User: How does this minibinder sit on its target, a virion structural protein?
Target: MATNFKNALGTCGTAQAVAYTAPAGRGTVITSATFCNITDNSTPNVSVSVTSGGVTKHVLFKAMVPANGTLTLKPEAQIVLKPGDTLNVQASAAAAIDYVISATEL
Starting design: SLEIDLSGIKSEEALEELIRRVREAFAELGSLEEKRELAERILKSLAENKKGPAGYYFRFQQEYFPQNSNKFSSSELEQFAENAIESALEFQ

Predicted complex (target, then binder):
Amino acid sequence: MATNFKNALGTCGTAQAVAYTAPAGRGTVITSATFCNITDNSTPNVSVSVTSGGVTKHVLFKAMVPANGTLTLKPEAQIVLKPGDTLNVQASAAAAIDYVISATEL
Amino acid sequence: SLEIDLSGIKSEEALEELIRRVREAFAELGSLEEKRELAERILKSLAENKKGPAGYYFRFQQEYFPQNSNKFSSSELEQFAENAIESALEFQ
């Protein structure tokens, strides 16, 4: 059927939190995930994980993002979500890292 | 260069010893450029022979680090190396 293009925007908190939930009935490919450190003088890290069937595994773990810098996960990340899977985000400092996640639902 | 062997890391004490050796290696270097090279070598050592989804993380970091490492301070370069070691254990 028709391919859906979706995005999710937010700011990472210090607790692991869901940034994207794959919808029922469709597979989802995360086509990019961008993490921008909006601080001038800190170097927080970001962790990205997938939860599927109650199991959580990391794609990025404590990846440091320099001040005013950006870390982008590209299509080569091979992040595929089954219906109900979540992509989760977490930063080492609050109000420091914004994210933009792009997805294609099939 | 410092080589990282995670196969012997079976306890918190062994991890603490590895991290201490890494800190000592960084402390012996006098320039930011030398510290960048050490962090990159540690990352390359951790990336060796990784495959599949677990391997993506380290290949990504090998591309990302050279493009961004000039933005890191001395302590941030050391922290980067420590984070990479912790990540390698997380992915086991």

Expert: The binder's helix 3 lays Tyr56, Tyr57, Phe60 and Tyr64 against a patch including target Leu60, Leu71 and Leu73. Helix 4 follows the target from His58 to Met64, and the connecting loop reaches target Pro66. All structures and outcomes here are computed, not measured. Each candidate is compared with the template, the best design so far.

User: What happens with binder glutamine 61 to aspartate and glutamate 76 to isoleucine?

Expert: The candidate ranks far lower, with no reliable pose. Binder Gln61 only grazes target Ala63, but binder Glu76 hydrogen-bonds to target Thr43, which isoleucine's side chain cannot do. Either substitution could be responsible.

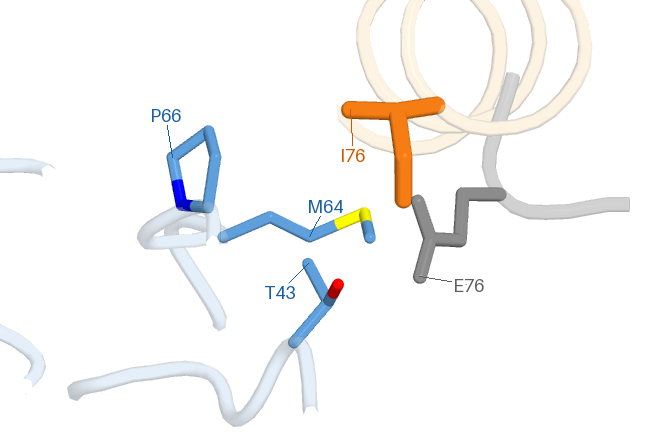
Binder glutamate 76 to isoleucine, old side chain gray and new orange, with target Thr43, Met64 and Pro66 in blue. Throughout, dashed lines are the polar contacts of just the one model drawn; the text counts only contacts that most of the models share.

User: And phenylalanine 80 to serine with asparagine 83 to glycine?

Expert: The predicted effect is strongly negative, and the placement is uncertain. Binder Phe80 covers target Met64, while Asn83 hydrogen-bonds to the target's Lys62 backbone. Shrinking both probably strips helix 4 of support.

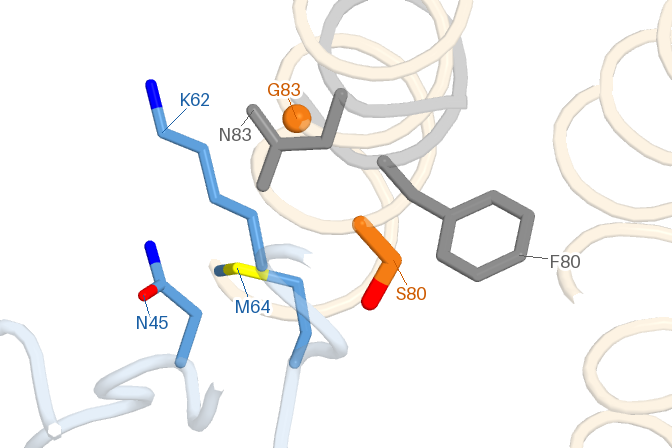
Phenylalanine 80 to serine and asparagine 83 to glycine, near target Lys62 and Met64.

User: What about tyrosine 64 to phenylalanine?

Expert: It comes out behind in the prediction, without a dependable pose. Phenylalanine lacks the hydroxyl that can bond to the target's Met64 backbone, a link this template may rely on.

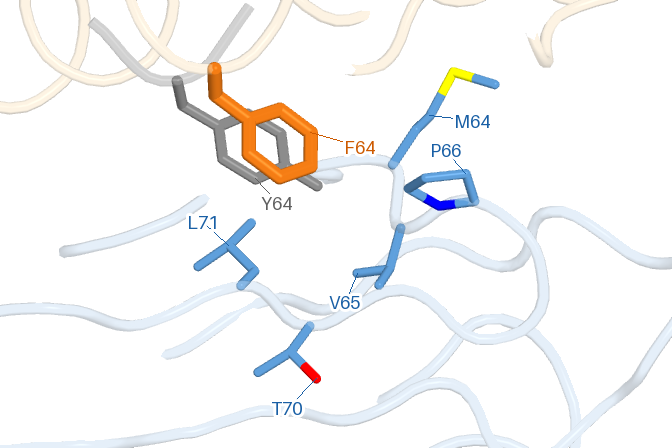
Tyrosine 64 to phenylalanine, near target Met64, Pro66 and Leu71.

User: Tyrosine 57 to tryptophan, plus phenylalanine 72 to leucine?

Expert: This ranks lower, and the model cannot place it confidently. Binder Tyr57 touches target Leu60 and bonds to the Phe61 backbone; binder Phe72 meets target Thr43 and Pro66. Tryptophan may crowd the first site, or leucine underfill the second.

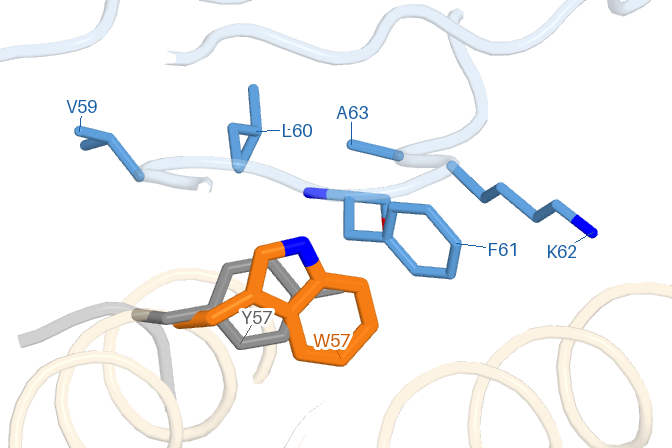
Tyrosine 57 to tryptophan, near target Leu60 and Phe61.

User: How does glutamate 90 to valine fare?

Expert: The modelled interaction gets stronger, making this the template. Valine gives up a hydrogen bond to target His58 but still touches target Phe61. A nonpolar neighbour plausibly suits that ring better than a charge.

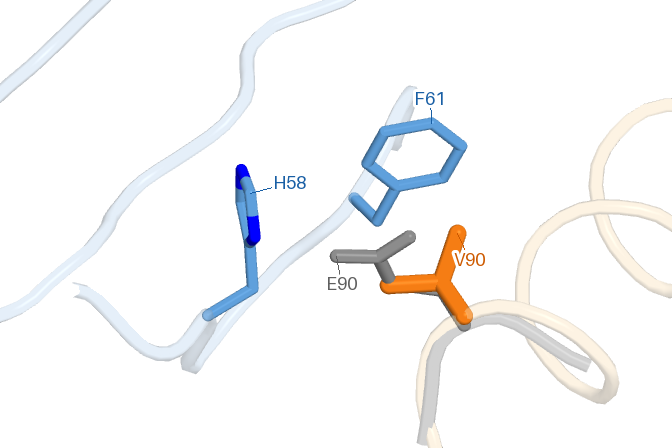
Glutamate 90 to valine, near target His58 and Phe61.

User: Phenylalanine 60 to valine with asparagine 83 to tryptophan?

Expert: The pair is predicted to be highly deleterious, leaving no trustworthy pose. Valine probably cannot span target Leu60 and Leu71 as binder Phe60 does, and bulky tryptophan may disrupt Asn83's bond to the target's Lys62 backbone.

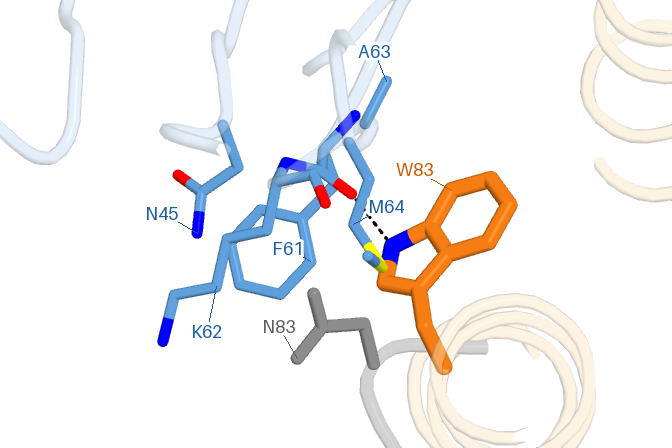
Asparagine 83 to tryptophan, near target Lys62 and Met64.

User: And tyrosine 64 to aspartate with asparagine 83 to valine?

Expert: This falls far behind in the prediction, with its position unresolved. Aspartate would put a charge by nonpolar target Leu71, and both replaced residues hydrogen-bond to the target's backbone. Their separate costs are unknown.

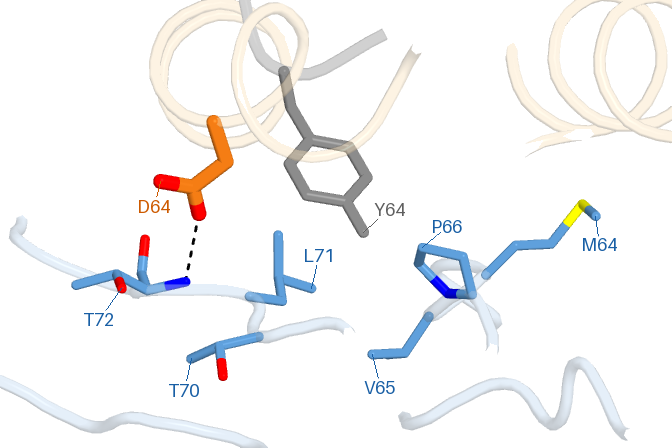
Tyrosine 64 to aspartate, near target Met64 and Leu71.

User: What does leucine 18 to threonine do?

Expert: It ranks far higher and becomes the template. Neither residue, in helix 1, steadily touches the target. Binder Tyr57 gains contact with target Phe61 while binder Ser87 loses its own. The helices may settle differently, but the contacts don't explain so large a gain.

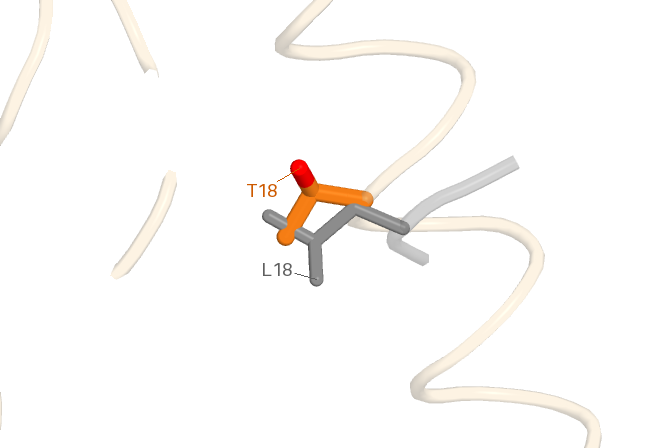
Leucine 18 to threonine, with no target residue close enough to draw.

User: Tyrosine 57 to asparagine together with tyrosine 64 to phenylalanine?

Expert: The predicted effect is positive, and both are carried forward. Binder Asn57 gives up packing against target Phe61 but keeps the bond to its backbone and the Leu60 contact. Binder Phe64 loses its hydrogen bond, retains target Leu71 and adds Pro66. Binder Gln61 and Phe91 also gain contacts with target Ala63 and Phe61, respectively. Since Phe64 alone ranks lower on the starting design, its effect apparently depends on the other substitutions.

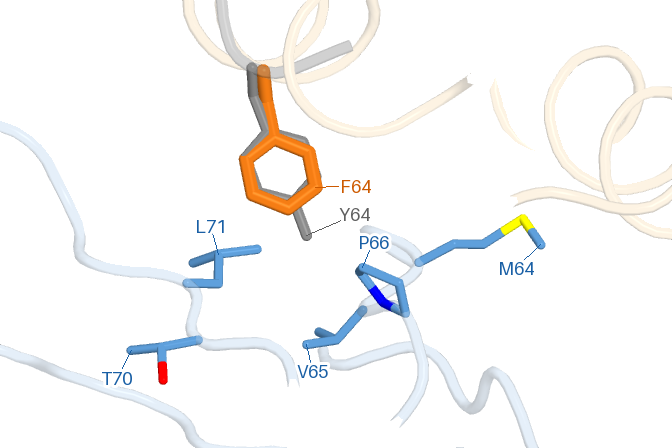
Tyrosine 64 to phenylalanine, near target Pro66 and Leu71.

User: What about phenylalanine 91 to methionine?

Expert: The modelled interaction gets weaker. Methionine still reaches target His58 and Phe61, but binder Val90 loses His58. A flat ring may fit these aromatic partners better than a flexible chain.

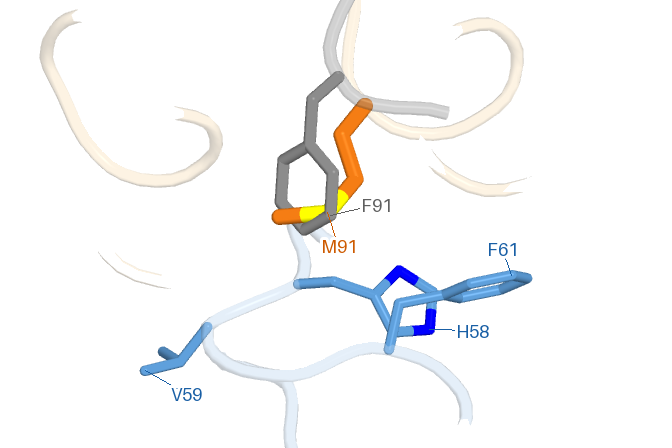
Phenylalanine 91 to methionine, near target His58 and Phe61.

User: Glutamate 13 to alanine?

Expert: It is predicted to be neutral, so the template stays. Neither side chain at this helix 1 position makes lasting target contact, though binder Phe72 picks up target Met64.

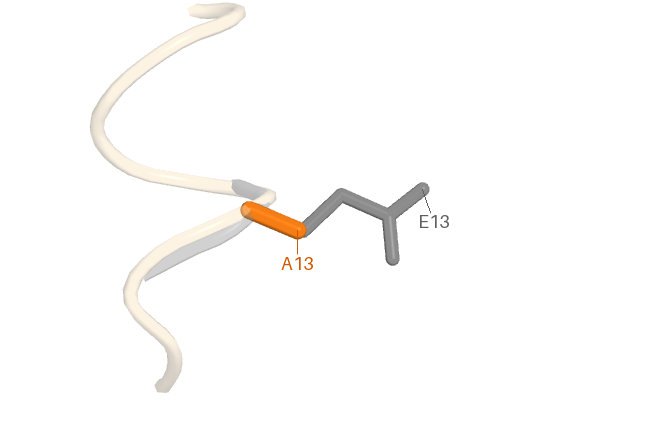
Glutamate 13 to alanine, with no target residue within drawing range.

User: Suppose phenylalanine 80 to methionine accompanies phenylalanine 91 to methionine?

Expert: That candidate ranks much lower. Both methionines keep their partners, target Met64 for position 80 and His58 and Phe61 for 91. The drop exceeds that of Met91 alone, suggesting that the ring at 80 matters too.

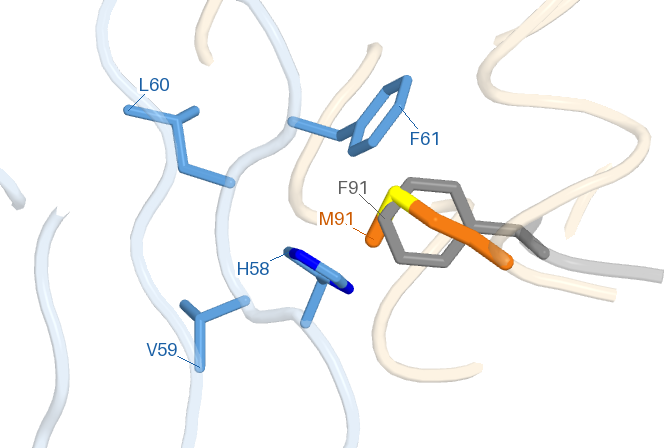
Phenylalanine 91 to methionine, near target His58, Val59 and Phe61.

User: And phenylalanine 72 to tyrosine with phenylalanine 80 to methionine?

Expert: The modelled interaction gets much weaker. Binder Tyr72 adds a bond to the target's Met64 backbone, and Met80 still touches that residue. However, binder Glu63 loses its salt bridge to target Lys74 and lies near the like-charged target Glu76, suggesting an unfavourable shift of helix 3.

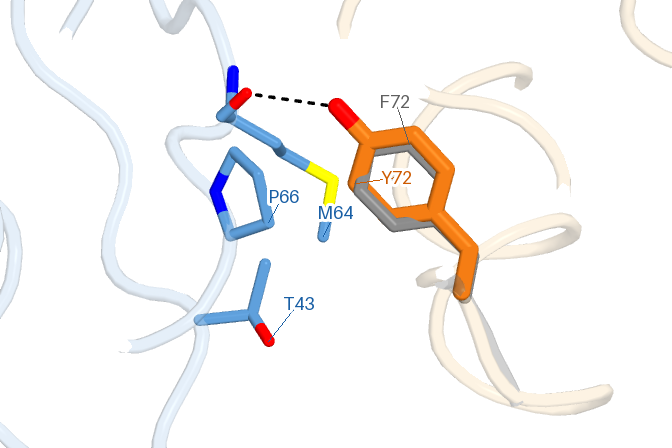
Phenylalanine 72 to tyrosine, near target Thr43, Met64 and Pro66.

User: Lysine 51 to glycine with glutamate 76 to aspartate?

Expert: The ranking is essentially unchanged, and neither is kept. Binder position 51 lies in a loop without steady target contact. Binder Asp76 preserves the bond to target Thr43 and the contact with Met64, so a shorter acid seems sufficient.

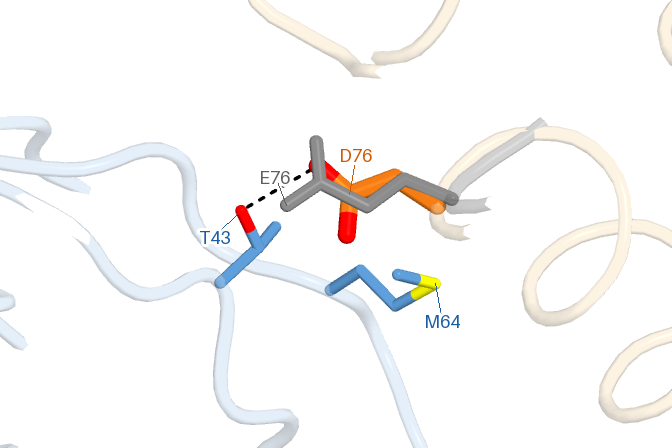
Glutamate 76 to aspartate, near target Thr43 and Met64.

User: What about phenylalanine 72 to tyrosine by itself?

Expert: It comes out level in the prediction and is not adopted. Tyrosine keeps target Thr43 but loses Pro66. This points to Met80, alone or in combination, as the source of the large drop when the two are paired.

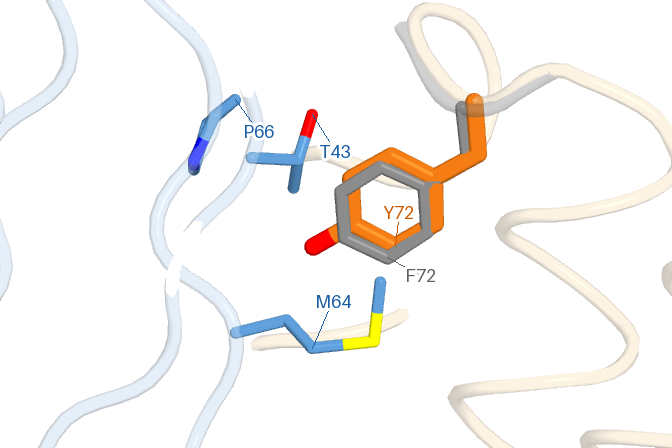
Phenylalanine 72 to tyrosine, beside target Thr43, Met64 and Pro66.

User: Phenylalanine 64 to threonine?

Expert: The predicted effect is negative. Threonine loses target Pro66 and only brushes Leu71, and binder Phe60 and Glu63 both let go of target Lys74. It is probably too small for this nonpolar patch.

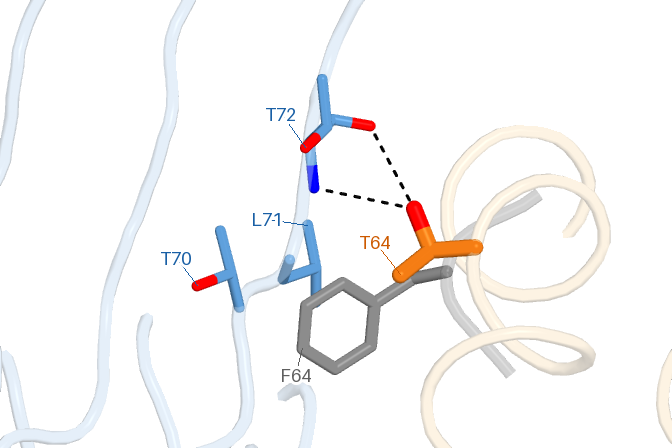
Phenylalanine 64 to threonine, with the old binder overlaid on the new pose, near target Thr70, Leu71 and Thr72.

User: And tyrosine 56 to alanine?

Expert: This ranks lower. Binder Tyr56 rests against target Val59, Glu76 and Ala77 and bonds to the Lys74 backbone; alanine holds none of these. The Glu63 salt bridge also disappears, so tyrosine seems to anchor this end of helix 3.

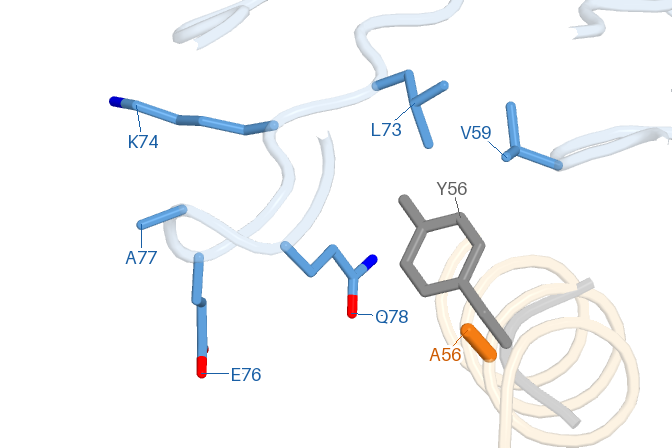
Tyrosine 56 to alanine, near target Val59, Lys74, Glu76 and Ala77.

User: Which design is best overall?

Expert: The template carrying Thr18, Asn57, Phe64 and Val90, which ranks far above the start and has a confidently predicted interface.
Final design: SLEIDLSGIKSEEALEETIRRVREAFAELGSLEEKRELAERILKSLAENKKGPAGYNFRFQQEFFPQNSNKFSSSELEQFAENAIESALVFQ

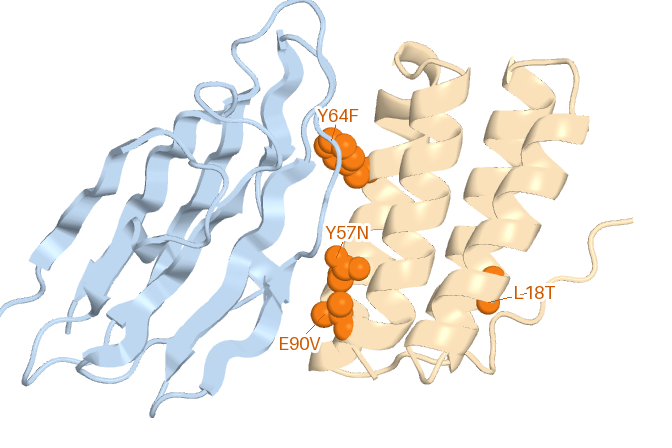
The final complex, target pale blue and binder pale orange, with substituted side chains as orange spheres.

User: What does this target want from a binder?

Expert: The predictions favor aromatic side chains on its nonpolar patches: binder Tyr56 by target Val59 and Ala77, Phe64 by Pro66 and Leu71, Phe80 over Met64, and Phe91 by His58 and Phe61, with nonpolar Val90 alongside. Binder Phe60 covers target Leu60 and Leu71, though it is never varied alone, and position 72 accepts phenylalanine or tyrosine.

Around these, the best model has binder Asn57 and Asn83 bonding to the target's backbone, an acid at 76 for target Thr43, and binder Glu63 and Glu86 pairing with target Lys74 and Lys62. Away from the interface, threonine is favored at binder position 18, for unclear reasons.

The predictions argue against shrinking the rings at 56 and 64 or putting methionine at 80 or 91. Replacing Asn83 also looks risky, although that evidence comes only from paired substitutions.